# A nanobody against a RelE/ParE family toxin

The target is a *Runella* toxin of the RelE/ParE family, part of a type II toxin-antitoxin system. Its site is a mostly helical surface, and the binder is a nanobody of 117 residues.

Target sequence: MAKARLTKEAREDLENIFFELSEYSDAYAKDWTDDFFHQMELLEKFPHLGKIVAKMQMKSLREILVGKYNVTYAVSEEDILVLAIRHSSLK

Starting nanobody: DVQLVESGGGVVQPGGSLRLSCVASGYPLSTFLVGWYRQAPGKEREKVAHILISGSAYYADSAKGRFTISRDESKNTVYLQMNSLRPEDTAAYYCRALLFSTAESYWGQGTLVTVSS

This is the structural model for those sequences.
């Protein structure tokens, strides 16, 4: 089973998002974060679940949506690497 | 039980400096996202700075270039170094620690900063 990992940039994205959401609602921040990790578990089972953004040889760059945030990740053989988490309207 | 105690506030003239401390007990601060907030009389509380678990720091526009947030893990303490203080910085300053794993936040009781000409 593939294991999802986050780059340093993606981990900092996640922490900043959590901070921002918690300023509106601690409950919503928790719900969003729980959903994010649930989606990571789904990606470990179904690495190709996300929409294709780019394809290169044996790798694909894909996106899923968690709330209003795009989660960009790369799939390479058995590895899943989350590269960035950005608000969908700010790209 | 996580407890946060702020200290280091006081009365200072414009252009002066203060260093605020937020000491945690009950849990390592290195596992928290930590922010400094302030609330002036009659205004809403606002974030001034925060520090990620990685140590990366972020600042409100009003604080950039004047304030520095830092962490000392050996003392379980987060600092806010405030330089070039202005009367507009007069407020109660609060430390907030967010535990990422539970989405729970903890607040200190605050420390007063008065900048008077």

All structures and outcomes here come from computation, not measurement, and real binding may differ. Numbering is sequential along each chain, not by an antibody scheme.

The site has an aromatic center, Phe18 and Phe19, with Glu12, Glu15 and Asn16 on one side and Ser22, Glu23 and Asp26 on the other. Each variant is built from and compared with the parent, the best design so far.

## The loops along the helix

Does L52K + S56D + L98I + T102N improve or worsen predicted binding? It worsens it greatly, and the variant has no reliable placement on the target. In the parent, Leu52 rests against target Glu12, Glu15 and Asn16, Ser56 hydrogen-bonds to Glu12, and Leu98 covers the aromatic center. Binder Thr102 only grazes target Lys30. An aspartate beside Glu12 may be repelled, but any of the substitutions could contribute.

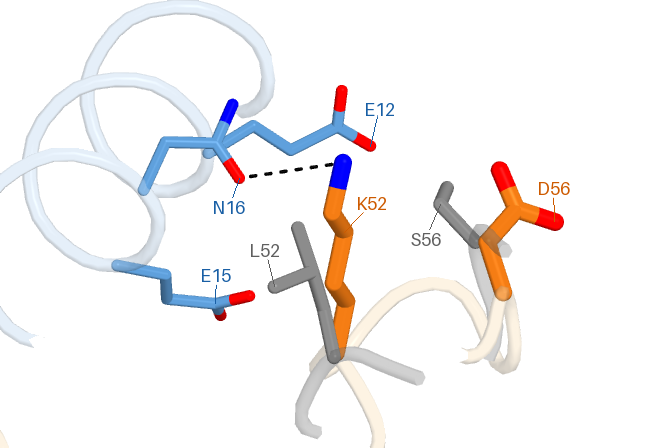
L52K and S56D beside target Glu12, Glu15 and Asn16, with old side chains in gray, new ones in orange and target residues in blue. These views use one predicted model apiece and draw its polar contacts as dashes; the text counts only contacts that most of the models share.

Is it correct to say that H50L + F100W outperforms the parent in predicted binding? No, it underperforms, with an uncertain binding mode. The parent's His50 hydrogen-bonds to target Asn16 and touches Phe19, and leucine cannot make that bond. Binder Phe100 lies against target Leu14, Phe18 and Phe37, where tryptophan may be too large.

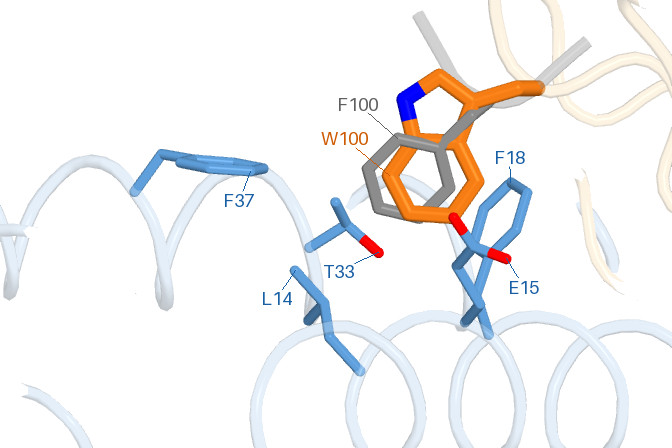
F100W with target Leu14, Glu15, Phe18, Thr33 and Phe37.

Is L33Y + I53R + S54Q + R96D bad news for predicted binding? Yes, it suffers badly, and no dependable complex emerges. In the parent, Leu33 contacts target Glu15, Phe18 and Phe19, Ile53 meets Glu15 through packing and a backbone hydrogen bond, and Ser54 bonds to Glu12. Binder Arg96 hydrogen-bonds to target Ser22 and forms a salt bridge with Asp26. Aspartate turns that attraction into likely repulsion, one of several possible causes.

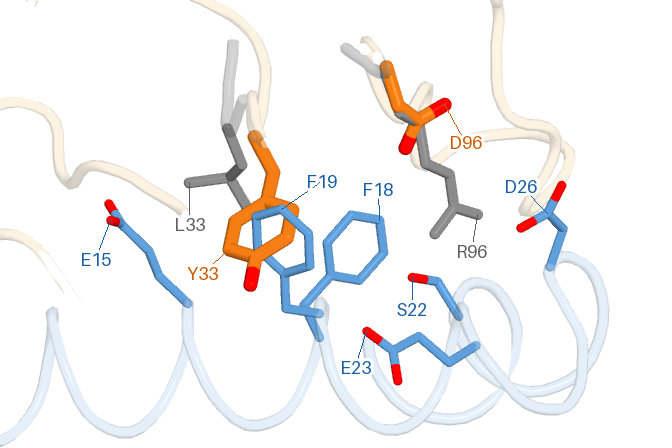
L33Y and R96D, overlaid on the parent's pose, with target Glu15, Phe18, Phe19, Ser22, Glu23 and Asp26.

True or false: L52T + S56D is expected to bind better than the parent. False, it does far worse, and its position is unresolved. Threonine offers less surface than binder Leu52 to target Glu12, Glu15 and Asn16. Aspartate again replaces the serine that donates a hydrogen bond to Glu12, so charge repulsion is plausible, though not isolated.

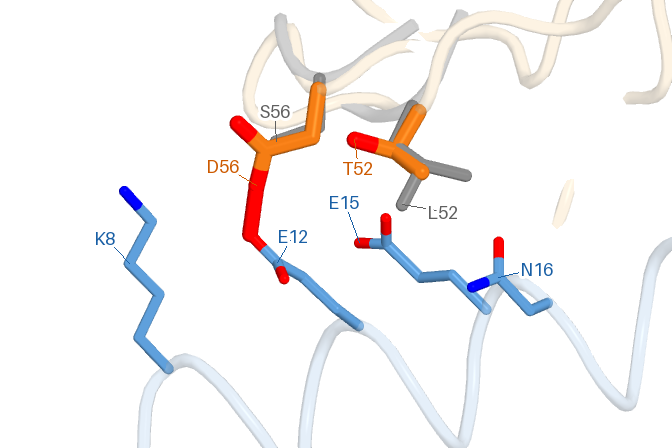
L52T and S56D with target Lys8, Glu12, Glu15 and Asn16.

## Around the target's Phe18 and Phe19

Is L33F + R96I predicted to be a poorer binder than the parent? Yes, much poorer, with no trustworthy arrangement of the chains. Phenylalanine may crowd the space that binder Leu33 fills against target Glu15, Phe18 and Phe19. Isoleucine gives up binder Arg96's bonds to target Ser22 and Asp26, and any compensating contact is unknown.

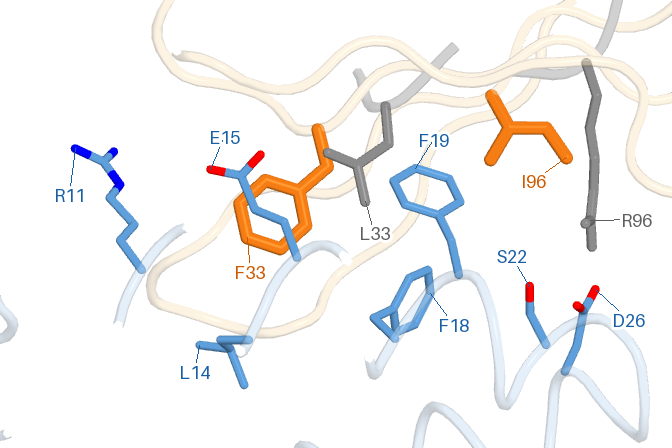
L33F and R96I with target Arg11, Leu14, Glu15, Phe18, Phe19, Ser22 and Asp26.

Does G35R + R96G raise or lower modelled binding? It lowers it, and the docking becomes uncertain. Binder Gly35 just brushes target Phe19, so a long, charged arginine may not fit there. Glycine at binder position 96 removes the side chain that reaches target Ser22 and Asp26.

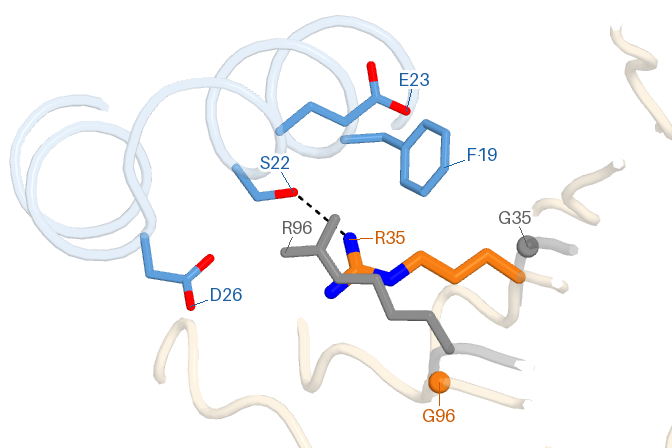
G35R and R96G with target Phe19, Ser22, Glu23 and Asp26.

Would it be fair to expect L33W + L99Y to outperform the parent? No, it is predicted to underperform and finds no clear seat on the target. Binder Leu99 hardly meets target Phe18, whereas Leu33 sits against Glu15, Phe18 and Phe19. Every aromatic tried at binder position 33 accompanies a loss, which suggests limited room.

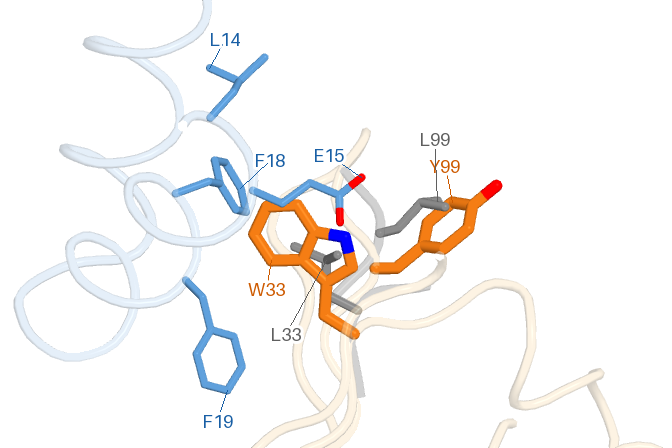
L33W and L99Y with target Leu14, Glu15, Phe18 and Phe19.

## The flanks of the site

Does L52K + S105N spell trouble for predicted binding? Yes, it drops sharply, without a reliable complex. Binder Ser105 makes only glancing contact with target Asp26, so suspicion falls more on replacing Leu52. Lysine might seem suited to target Glu12 and Glu15, but opposite charges help only if the side chain fits.

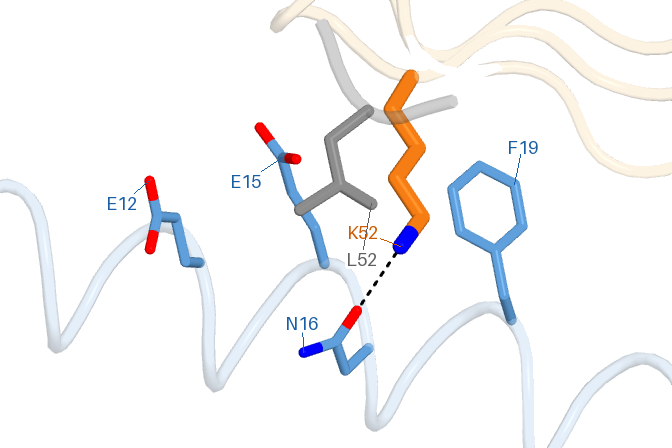
L52K with target Glu12, Glu15, Asn16 and Phe19.

True or false: V34L + Y58L + F100L + S105Y would beat the parent in modelled binding. False, it falls far behind and cannot be placed with confidence. The variant removes the ring of binder Tyr58 from target Asn16, and that of binder Phe100 from target Leu14, Phe18 and Phe37. It also enlarges binder Val34 and Ser105, which only skim target Phe19 and Asp26, respectively. Lost packing and added bulk are both possible causes.

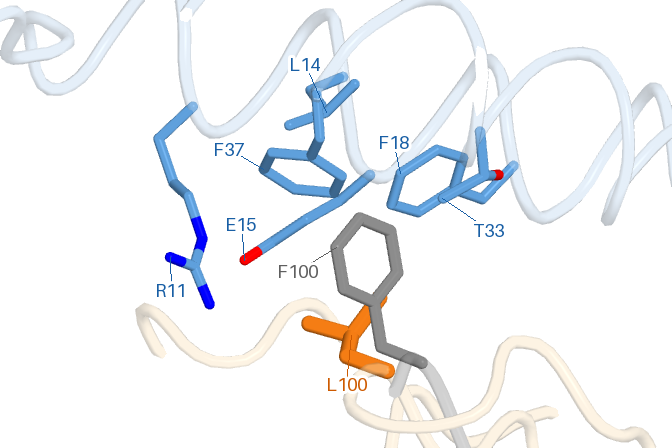
F100L with target Arg11, Leu14, Glu15, Phe18, Thr33 and Phe37.

## CDR1 and CDR3 at the aromatic center

Is L33A + R96L + L98F + S101M expected to bind more poorly than the parent? No, it is a far better predicted binder and becomes the new parent. Binder Leu96 trades arginine's bonds to target Ser22 and Asp26 for packing against Phe18 and Phe19. Binder Phe98 keeps leucine's contacts with those rings and also reaches target Glu15 and Thr33. Binder Ala33 lets go of Phe18 but still touches Glu15 and Phe19, while binder position 101 has no lasting contact before or after.

The nanobody also shifts. Its Tyr37 exchanges a hydrogen bond to target Glu23 for one to the Phe19 backbone and settles against Ser22, while its Arg45 bonds to the Ser22 backbone. Binder Ser56 loses its bond to target Glu12, and binder Phe100 leaves target Phe18.

A plausible reading is that alanine makes room for Phe98, which joins Leu96 in burying the target's rings. Since the earlier R96I variant loses, simply making position 96 hydrophobic is not enough. Side-chain shape or the accompanying substitutions may matter, and none earns the credit alone.

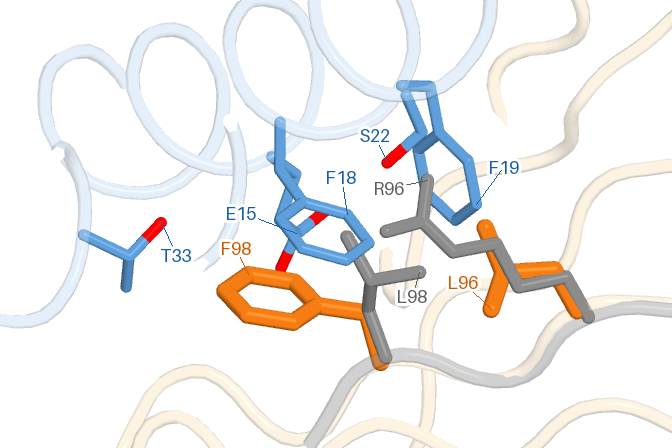
L98F and R96L, with the earlier binder overlaid on the new pose, beside target Glu15, Phe18, Phe19, Ser22 and Thr33.

## CDR2 and the acidic side

Does L52S + S54Y help or harm predicted binding? Neither; it looks neutral, and the parent stays. Binder Ser52 gives up contact with target Glu15 and Asn16 but hydrogen-bonds to Glu12. Binder Tyr54 swaps serine's bond to Glu12 for packing along target Lys8, Arg11 and Glu12. Among other changes, binder Ser56 regains its Glu12 bond, while binder Ile53 leaves Glu15 for Arg11. Gains and losses seem to cancel, so leucine is not indispensable at binder position 52.

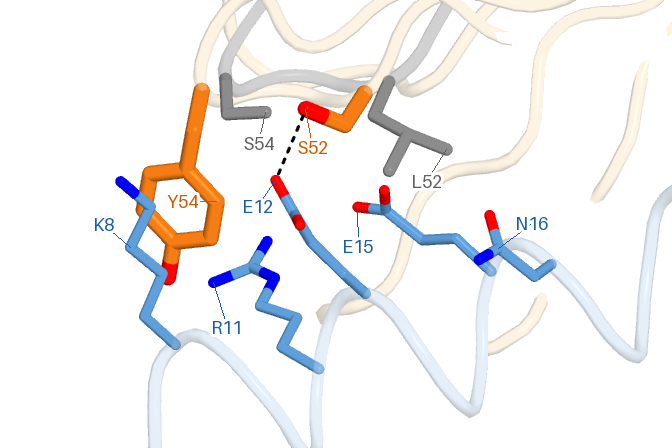
L52S and S54Y with target Lys8, Arg11, Glu12, Glu15 and Asn16.

Is it correct that A33K + L52T comes out ahead of the parent in predicted binding? No, it is far behind, with no dependable binding mode. Lysine puts a long, charged chain where binder Ala33 fits against target Glu15 and Phe19, again suggesting crowding. Threonine replaces binder Leu52 beside target Glu12, Glu15 and Asn16, and its branched shape may fit less well than leucine or serine.

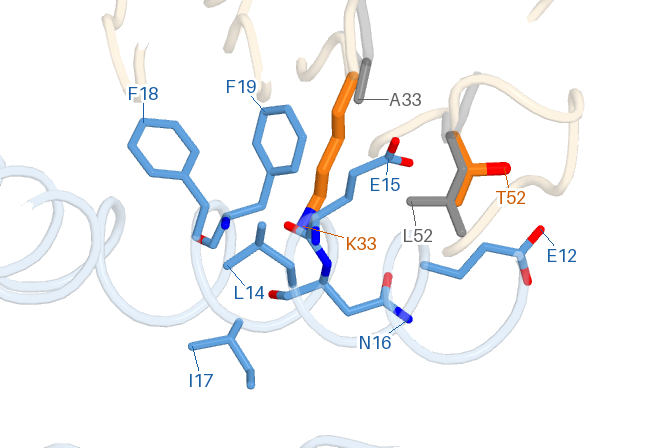
L52T and A33K, overlaid on the parent's pose, with target Glu12, Leu14, Glu15, Asn16, Ile17, Phe18 and Phe19.

Is V34I + G35L + L52D + S105G bad news for modelled binding? Yes, it suffers heavily, and the placement is doubtful. Binder Asp52 brings negative charge toward target Glu12 and Glu15. The substitutions at Val34 and Gly35 add bulk where the parent just grazes target Phe19. Binder Ser105 touches target Phe18 in this parent, and glycine removes its side chain. These effects cannot be separated.

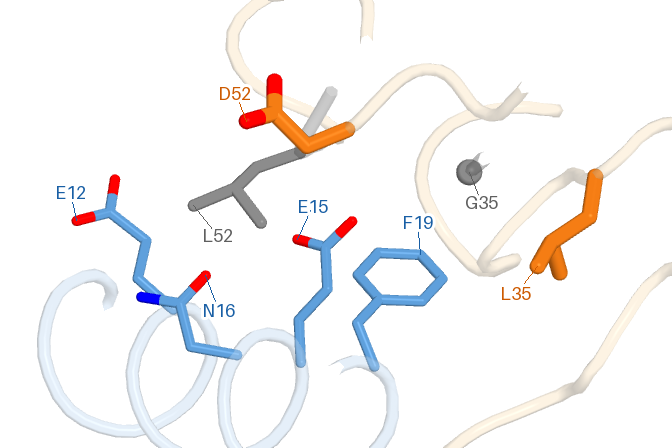
L52D and G35L with target Glu12, Glu15, Asn16 and Phe19.

True or false: I53S + L99N is predicted to outperform the parent. True, and it becomes the new parent. Binder Ser53 keeps the backbone hydrogen bond to target Glu15 and replaces isoleucine's packing with a further hydrogen bond. A hydroxyl suits a carboxylate, making this the likelier source of the gain, since binder position 99 has no persistent contact either way. The gain comes although binder Lys47 loses its contact with target Phe19 and its salt bridge to Glu20, and binder Phe100 leaves target Leu14.

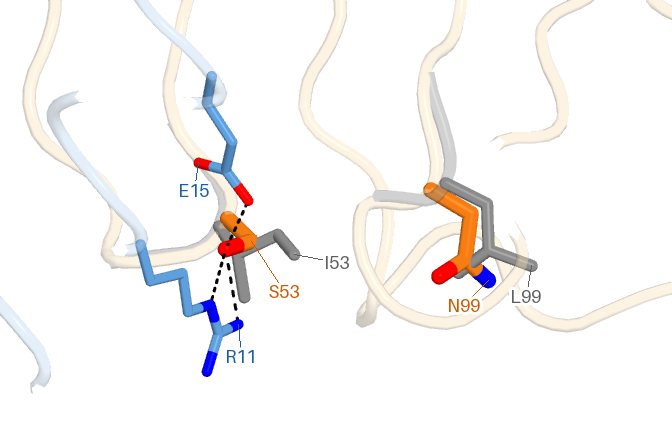
I53S and L99N with target Arg11 and Glu15.

## CDR3 and the rim of the interface

Is L96W + S105M a poorer predicted binder than the parent? Yes, by a wide margin, and no convincing complex forms. The parent's Leu96 fits against target Phe18 and Phe19, and its Ser105 against Phe18. Enlarging both probably overfills this space.

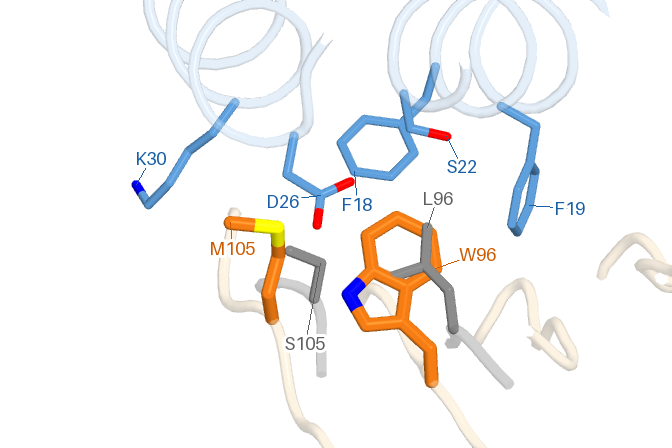
L96W and S105M with target Phe18, Phe19, Ser22, Asp26 and Lys30.

Does Y58H + A103G improve or worsen expected binding? It improves it, and both substitutions are kept. Binder Tyr58 leans on target Asn16, which histidine only brushes. Binder Ala103 rests on target Phe37, whereas glycine makes just faint contact with Thr33 and Phe37. These lighter contacts do not explain the gain themselves. Smaller residues may let CDR3 settle, since binder Phe98 now reaches target Leu14 and binder Phe100 meets target Glu15.

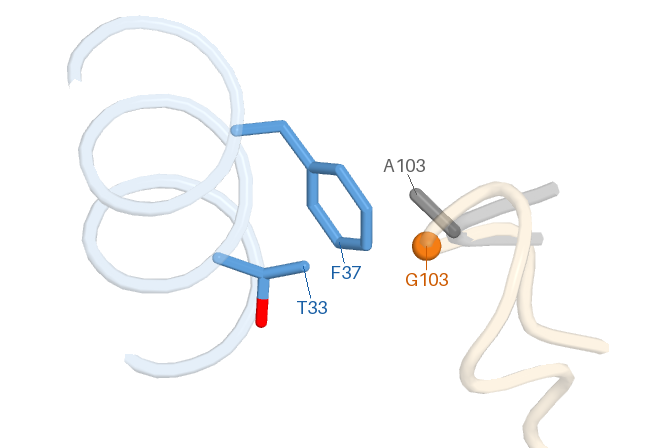
A103G with target Thr33 and Phe37.

## What this target wants

The best design carries L33A + I53S + Y58H + R96L + L98F + L99N + S101M + A103G. Its predicted binding is far better than the starting nanobody's, and its interface is modelled with confidence.

Final nanobody: DVQLVESGGGVVQPGGSLRLSCVASGYPLSTFAVGWYRQAPGKEREKVAHILSSGSAHYADSAKGRFTISRDESKNTVYLQMNSLRPEDTAAYYCLAFNFMTGESYWGQGTLVTVSS

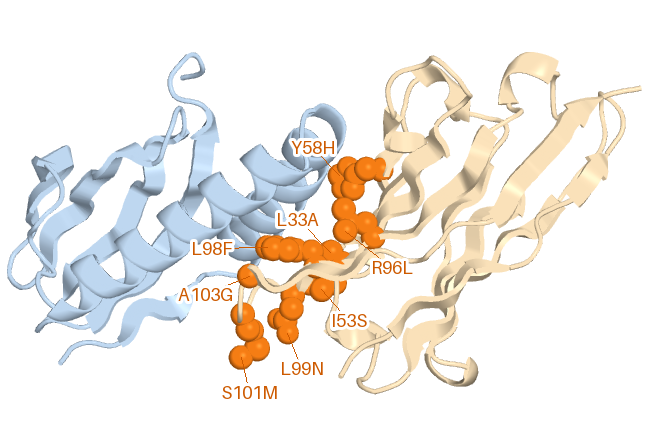
The whole final complex, with the target in pale blue, the binder in pale orange and side chains that differ from the start as orange spheres.

The predictions favor a fitted hydrophobic cover for target Phe18 and Phe19, made of binder Leu96 and Phe98 with small residues at positions 33, 35 and 105. Binder Phe100 extends the contact to target Arg11 and Glu15.

On one flank, they favor neutral hydrogen-bond donors: binder Ser53 for target Glu15, Ser54 for Glu12 and His50 for Asn16, with Leu52 packed alongside. On the other, the nanobody's framework contributes. Its Tyr37 bonds to the target's Phe19 backbone, Lys47 meets Glu23, Arg45 bonds to the Ser22 backbone and pairs with Asp26, and Trp107 lies against Asp26.

The predictions disfavor large side chains at binder positions 33 and 35, tryptophan at 96, lysine or threonine at 52, and aspartate facing the target's acidic residues. Every variant combines substitutions, so these preferences are inferred from patterns and remain unproven for any single position.